The target was the bacterial UPF0145 protein DCL42_08745.

Target sequence: MLITTTTSIDGRKVVEYKGIVTTQVFMGVNLFKDIFSGFRDIVGGRSKAMETEFNKAKELLLRELGDEAVNLRANAIIGLKIDFEDVGKVSGNAFMLLGTGTGVIIE

Starting nanobody, numbered sequentially along the chain: QVQLVETGGGLVQPGGSLRLSCTASGFTFKTGARTWYRQAPGKQRELVAVIYPSGRTGNYTDSVRGRFTISRDNTKNMVYLQMNSLKPEDTAVYYCNVFNPDSWGQGTQVTVSS

This is the structural model for those sequences.
């Protein structure tokens, strides 16, 4: 499924707006506890583990959004936004990616 | 207001199994991820497992990987946590949650002891 951050897709026509797609993906962050709260990311090898976890979360987010778009009978997602959120108010070991976009039909 | 009811906790010997259940009712966001958290005495609450609307799962604490399995039944608005090979360090109050992190139930106590 084509997923883009843009509001349009060059060379393609949006023929129908199917609805909003949105989901959250939680990051397993046992590695984040002291590093994220006490350090900045200026250390060059800062955390291959953190980068790996972020990339896994992003890939999962796009899959979940894609499945939601298919359930809406859309064939593309436009206007994707991804937000990073600290849900540590009630947990010391979790962060979240929030994804939102618009499911559409393109020709 | 979302109401969350956790059940299935209890006293179990090391190596034992329990299955926790969570019912959400009231004005709920019926789509979205469902989660299990736990809080041991003197520790912060920690995210244990996540299940997404597609059925994809995440186990976010390494100490439970391979032992705990989260599942959901969207037709009954239920989420479950199957806990196998329980260890004393799994002793905690277990909470489920929905997309609204300000809505918590009373939890269910799990005690793993000889």
């Amino acid at each position: 499924m084509l997923i883009t951050t843009t509001t349009s897709i060059d060379g393609r026509k949006v023929v129908e707006y199917k609805g909003i797609v949105t989901t959250q993906v939680f990051m397993g962050v046992n590695l984040f506890k002291d590093i994220f709260s006490g350090f900045r990311d200026i250390v060059g090898g800062r955390s291959k583990a953190m980068e790996t976890e972020f990339n896994k979360a992003k890939e999962l987010l796009l899959r979940e959004l894609g499945d939601e778009a298919v359930n809406l009978r859309a064939n593309a997602i436009i206007g994707l936004k991804i937000d990073f959120e600290d849900v540590g108010k009630v947990s010391g070991n979790a962060f979240m990616l929030l994804g939102t976009g618009t499911g559409v039909i393109i020709e | 207001q979302v109401q969350l009811v956790e059940t299935g906790g209890g006293l179990v010997q090391p190596g034992g199994s329990l299955r926790l259940s969570c019912t959400a009712s009231g004005f709920t966001f019926k789509t979205g991820a469902r989660t299990w958290y736990r809080q041991a005495p003197g520790k912060q609450r920690e995210l244990v497992a996540v299940i997404y609307p597609s059925g994809r799962t995440g186990n976010y604490t390494d100490s439970v990987r391979g032992r705990f399995t989260i599942s959901r039944d969207n037709t009954k608005n239920m989420v479950y946590l199957q806990m196998n090979s329980l260890k004393p360090e799994d002793t905690a109050v277990y909470y489920c949650n929905v997309f609204n992190p300000d809505s918590w139930g009373q939890g269910t106590q799990v005690t793993v002891s000889s």

All structures and effects on binding described here were computed predictions, and none was measured.

## Variant 1: Y52E

With Y52E, the binder was predicted to hold the target far less firmly than the starting design, which remained the parent. Tyr52, in CDR2, had rested against the target's Val25, Leu60 and Glu64 and hydrogen-bonded to its Phe26 backbone. The variant had no reliable pose, but glutamate presumably sacrificed the ring's packing and brought a negative charge near the target's Glu64.

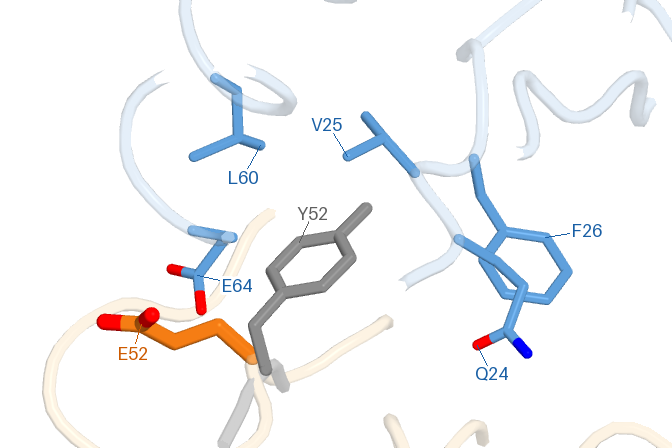
Y52E overlaid on the parent's pose near target Val25, Phe26, Leu60 and Glu64, with the old side chain gray, the new one orange and target residues blue. In every panel, a dashed line is a polar contact in that particular model; the discussion ignores those that don't recur across predictions.

## Variant 2: P53I/F99L/P101Y

Given P53I/F99L/P101Y, predicted binding dropped steeply, and the parent stayed. In CDR3, Phe99 had leaned on the target's Gln24 and Pro101 had grazed its Val90, while Pro53 in CDR2 had only brushed its Glu64. No credible complex emerged, and the three replacements could not be judged separately.

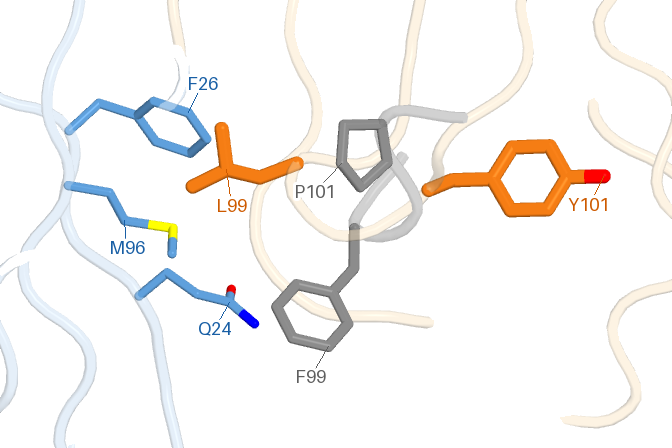
F99L and P101Y overlaid on the parent's pose, with target Gln24, Phe26 and Met96.

## Variant 3: V50M

The computed outcome for V50M was a large loss against the parent, which was kept. The binder's Val50 in CDR2, together with its Thr35, Leu47 and Tyr60, had surrounded the target's Phe26. The variant could not be placed with confidence. Methionine is also hydrophobic, so its greater length and flexibility were the likelier problem.

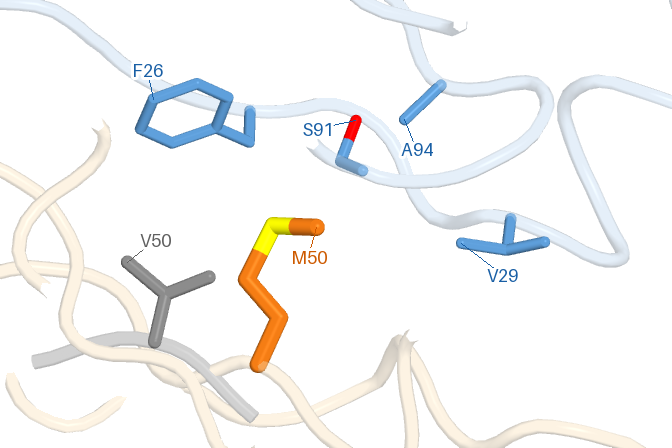
V50M with target Phe26, Val29, Ser91 and Ala94.

## Variant 4: G32P/P53G/R56S

G32P/P53G/R56S pushed predicted binding sharply downward and was dropped. Arg56 in CDR2 had formed salt bridges with Glu64 and Asp67 on the target's helix, while lying against its like-charged Arg63. The binder's Gly32 (CDR1) and Pro53 had made only marginal contacts. Serine could not form those bridges, and the moved proline may have altered both loops, but with no dependable pose the cause stayed open.

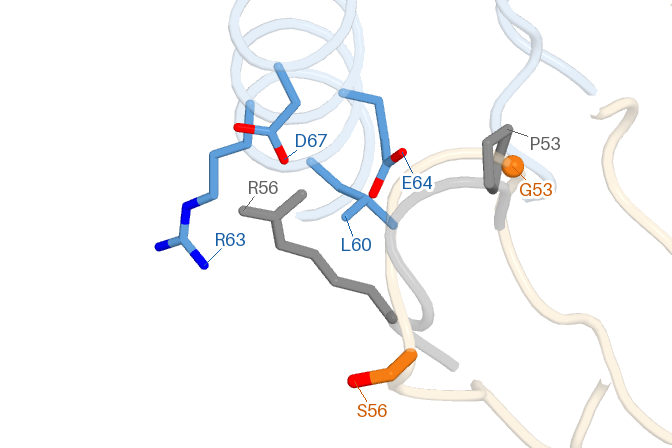
R56S and P53G overlaid on the parent's pose, with target Leu60, Arg63, Glu64 and Asp67.

## Variant 5: G32S/P53G/N100S

G32S/P53G/N100S was predicted to disfavor complex formation and was not kept. The binder's position 32 lost its faint contact with the target's Gln24, Gly53 still brushed the target's Glu64, and position 100 in CDR3 remained unengaged. The binder's Phe29 newly met the target's Thr22. These small changes did not explain the loss.

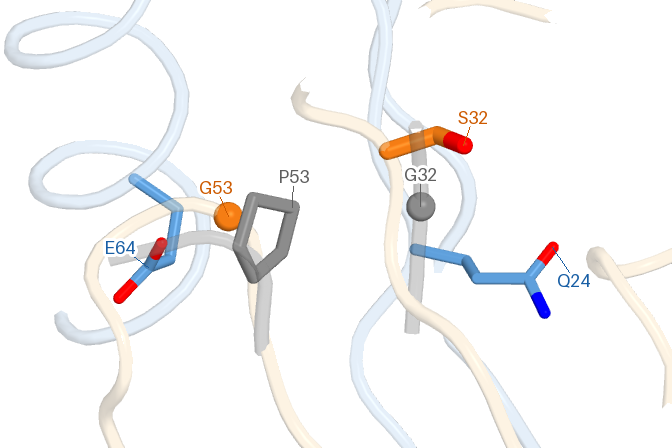
P53G and G32S with target Gln24 and Glu64.

## Variant 6: P53G/N100H/D102S

With P53G/N100H/D102S, the binder was predicted to hold the target more firmly, and this became the parent. Two CDR3 positions that had lacked steady contacts now reached the target lightly: His100 at Gln24, Glu85, Met96 and Leu98, and Ser102 at Lys89. Gly53 still grazed the target's Glu64. The binder's Phe29 settled against the target's Thr22, and its Tyr60 gained a backbone hydrogen bond to the target's Asn93. Histidine's longer reach may have helped, but no replacement could be credited alone.

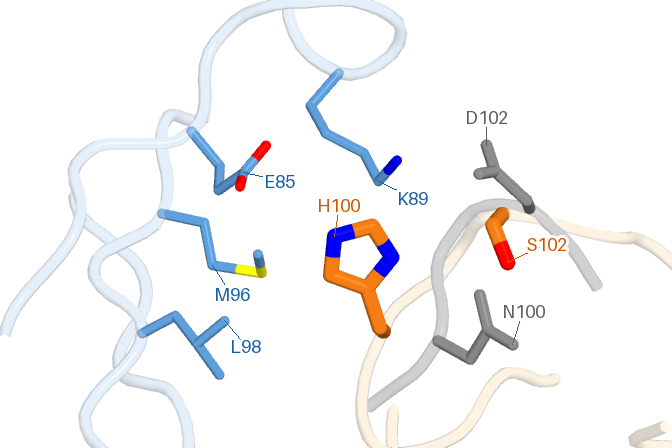
N100H and D102S with target Glu85, Lys89, Met96 and Leu98, the old binder overlaid on the new pose.

## Variant 7: Y52H

Modelled binding fell far below the parent's with Y52H, which was discarded. Histidine kept the contact with the target's Val25 and the hydrogen bond to its Phe26 backbone, but no longer packed against its Leu60 or Glu64. The binder shifted, gaining a hydrogen bond from Ala33 to the target's Gln24 while framework Arg45 and Leu47 lost theirs to the target's Gly92 and Asn93. The smaller ring apparently could not span strand and helix.

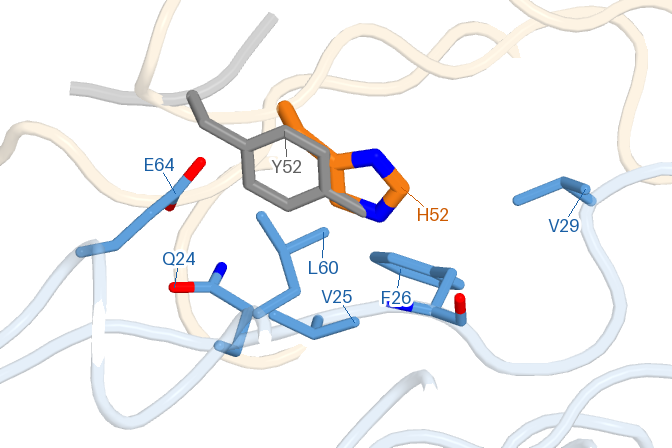
Y52H with target Gln24, Val25, Phe26, Leu60 and Glu64.

## Variant 8: Y52I

For Y52I, the predicted result was a heavy loss, leaving the parent in place. No trustworthy pose was found. Isoleucine offered hydrophobic surface for the target's Val25 and Leu60, but lacked tyrosine's reach and a hydroxyl for the target's Phe26 backbone, suggesting that hydrophobicity alone was insufficient.

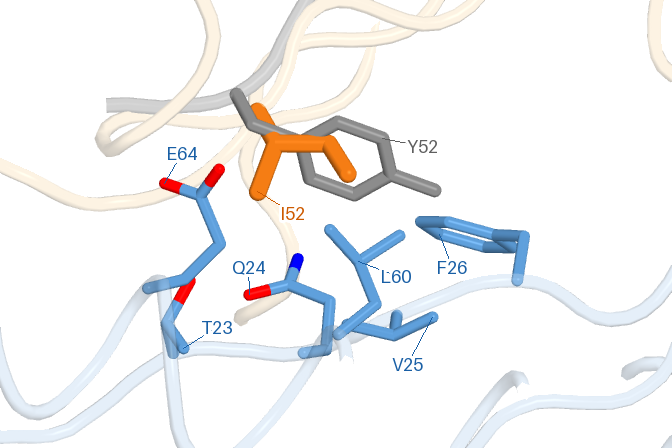
Y52I overlaid on the parent's pose, with target Val25, Phe26, Leu60 and Glu64.

## Variant 9: V98A

V98A moved predicted binding essentially nowhere, and the parent was retained. Val98 in CDR3 had just grazed the target's Gln24, and alanine made no steady contact. The binder's Phe29 also left the target's Thr22, so neither contact seemed to matter much.

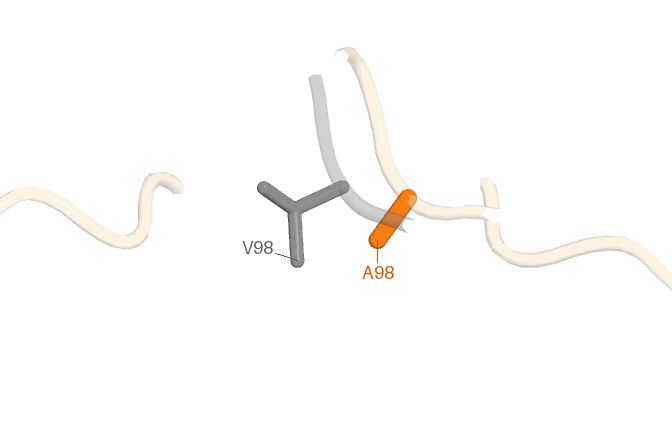
V98A, with no target residue close enough to be drawn.

## Variant 10: S54T

S54T was predicted to strongly disfavor complex formation and was set aside. Ser54 in CDR2 had hydrogen-bonded to the target's Glu64 through both backbone and side chain. Threonine preserved the hydroxyl, yet gave no convincing pose. Its extra methyl group may have crowded the turn or misdirected those bonds.

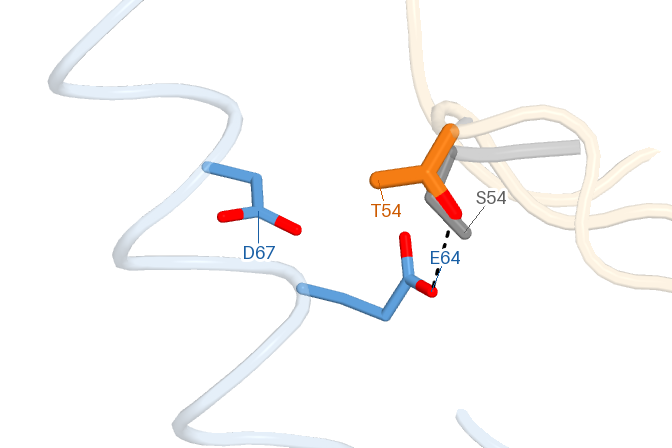
S54T with target Glu64 and Asp67.

## Variant 11: S54H/R56D/V98Y

With S54H/R56D/V98Y, the modelled binder held the target much less firmly, so the parent stood. The replacements removed the serine bonded to the target's Glu64, reversed the charge facing its Glu64 and Asp67, and enlarged a peripheral CDR3 residue. Crowding and repulsion at the acidic helix were plausible, though no pose was secure enough to confirm either.

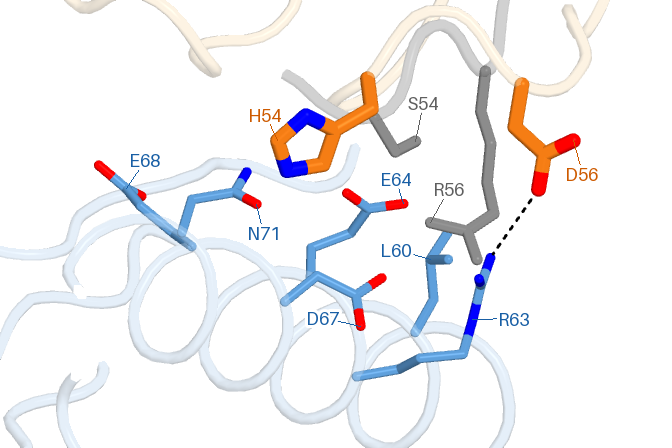
R56D and S54H with target Leu60, Arg63, Glu64, Asp67 and Glu68.

## Variant 12: K30R/G58K/H100S

Given K30R/G58K/H100S, computed binding dropped sharply, and the variant was not pursued. The binder's positions 30 (CDR1) and 58 (CDR2) had no steady target contact before or after, while Ser100 lost histidine's light contacts. In the shifted pose, the binder's Tyr52 and Thr57 met the target's Gln24 and Leu60, respectively. However, its Leu47 let go of the target's Asn93 and Ala94, and its Arg56 lost the salt bridge to the target's Glu64. Which replacement caused the shift was unclear.

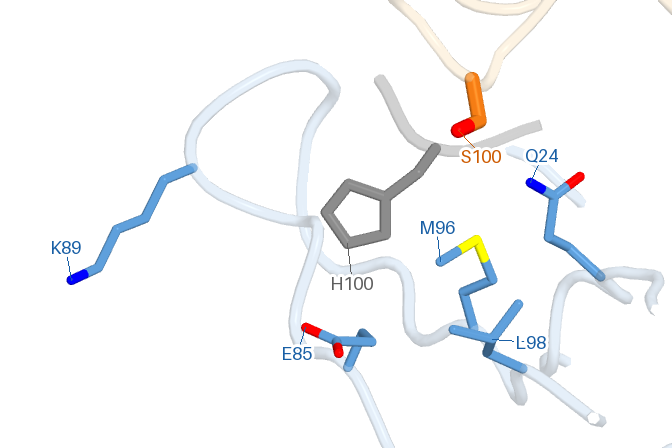
H100S with target Gln24, Glu85, Lys89, Met96 and Leu98.

## Variant 13: G53K

Against the parent, G53K was a predicted loss and was not adopted. Glycine had brushed the target's Glu64. Lysine also reached its Glu68 but formed no salt bridge with either, and the binder's Phe29 left the target's Thr22. The contacts did not explain the decline, although the CDR2 turn may have benefited from glycine's flexibility.

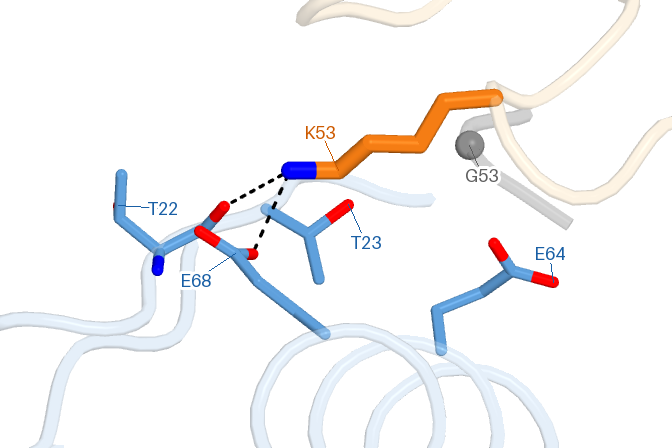
G53K with target Thr22, Thr23, Glu64 and Glu68.

## Variant 14: R56Y

R56Y pushed predicted binding upward and became the new parent. Tyrosine gave up arginine's salt bridges to the target's Glu64 and Asp67 and lay against its Leu60 instead. Hydrophobic packing and relief from repulsion by the target's Arg63 probably outweighed the lost bridges. Serine and aspartate, tried here only in combinations, would not have offered such packing.

Nearby, the binder's Asn59 took over from its Tyr60 in hydrogen-bonding to the target's Phe26 backbone. That tyrosine also lost its packing against Phe26 and its bond to the target's Asn93, while framework Asp62 gained hydrogen bonds to the target's Asn30.

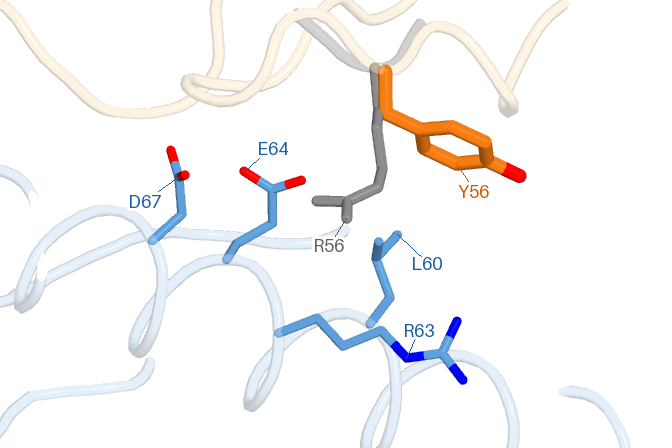
R56Y with target Leu60, Arg63, Glu64 and Asp67.

## Variant 15: T31A/T35L/F99L

T31A/T35L/F99L was expected to strongly disfavor complex formation, and the parent carried on. In the parent's CDR1, Thr31 hydrogen-bonded to the target's Glu68 and Thr35 sat against its Phe26, while Phe99 in CDR3 covered its Gln24. Alanine could not make that bond, and the leucines reshaped both packing sites. No reliable pose remained to show which mattered most.

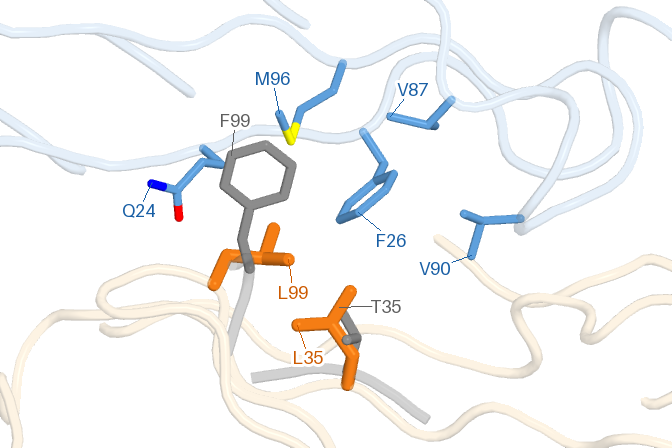
F99L and T35L with target Gln24, Phe26, Val87, Val90 and Met96.

## Variant 16: T35S/Y52N/F99L

With T35S/Y52N/F99L, the binder's predicted hold was far weaker, and the parent was kept. Its Ser35 lost the target's Phe26, and its Leu99 only skimmed the target's Gln24. Its Asn52 retained tyrosine's contacts except with the target's Glu64. The binder shifted, with CDR1 gaining contacts to the target's Thr23, Gln24 and Glu64 as the framework lost contacts to its Gly92 and Asn93. As with Y52H, smaller side chains may have let the binder tip away from that loop.

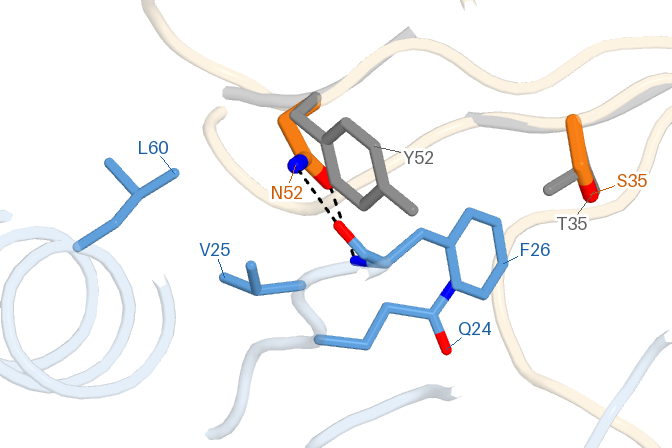
Y52N and T35S with target Gln24, Val25, Phe26 and Leu60, the old binder overlaid on the new pose.

## Variant 17: G32H/Y52N/F99K

Predicted binding dropped steeply with G32H/Y52N/F99K, which was not carried forward. Histidine added bulk where the binder's Gly32 had grazed the target's Thr23 and Gln24, and the other replacements removed two aromatic rings from the same target strand. No pose was dependable, and the effects could not be separated.

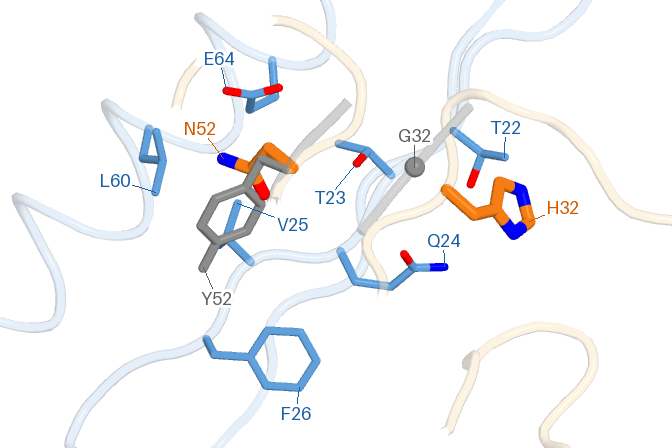
Y52N and G32H overlaid on the parent's pose, with target Thr23, Gln24, Val25, Phe26, Leu60 and Glu64.

## Variant 18: T35F

The computed outcome for T35F was a large loss, and the parent was unchanged. The binder's Thr35 had fitted against the target's Phe26, and phenylalanine yielded no credible complex. A second ring probably overfilled that space. Together with the combinations containing leucine or serine, this suggested a narrow size preference.

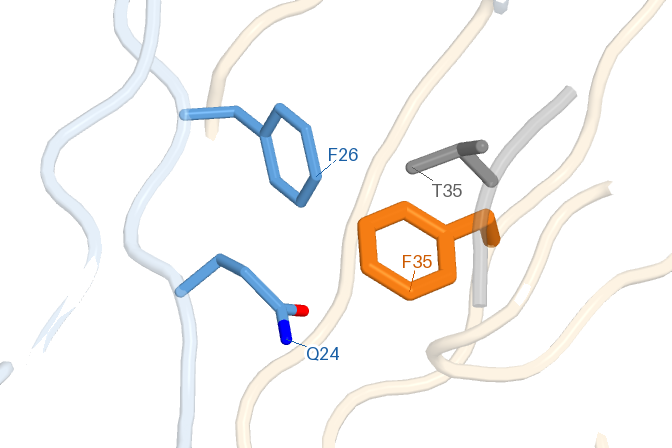
T35F with target Gln24 and Phe26.

## What the predictions favored

The best design was variant 14, carrying P53G/R56Y/N100H/D102S. It was predicted to bind far better than the starting design, with moderate confidence in its interface.

Final sequence: QVQLVETGGGLVQPGGSLRLSCTASGFTFKTGARTWYRQAPGKQRELVAVIYGSGYTGNYTDSVRGRFTISRDNTKNMVYLQMNSLKPEDTAVYYCNVFHPSSWGQGTQVTVSS

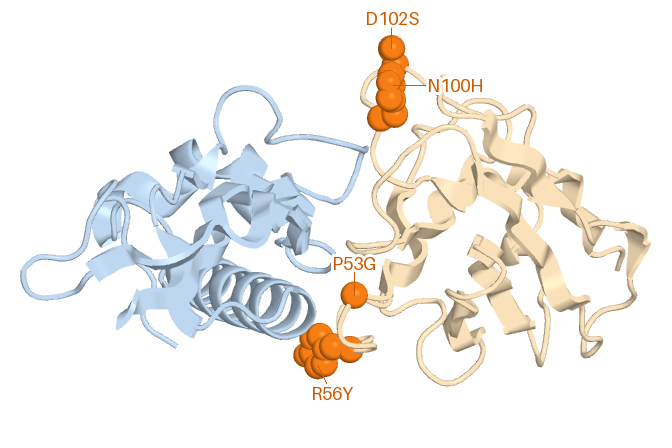
The final complex, with the target pale blue, the binder pale orange and side chains that differ from the start as orange spheres.

The predictions favored a close fit around the target's Phe26, with compact Thr35 and Val50 beside Leu47 on the binder. Tyrosine at binder position 52 linked that strand to the helix, and no substitute tried matched it. At the helix, the target's Leu60 suited a second tyrosine at binder position 56, while its Glu64 and Glu68 took hydrogen bonds from the binder's small, neutral Ser54 and Thr31.

The favored pose also kept the binder's Tyr37, Gln44, Arg45 and Leu47 against the target's Ser91–Ala94 loop, and its Tyr60 and Asp62 at the target's Asn30. Phe99 on the binder covered the target's Gln24, though it was never replaced alone. The binder's Gly53, His100 and Ser102 were supported as a set, and its position 98 tolerated alanine.

The predictions argued against extra bulk at binder positions 35, 50 and 54, against smaller side chains at 52, and against assuming that the acidic helix called for positive charge: glycine was preferred to lysine at 53, and tyrosine to arginine at 56.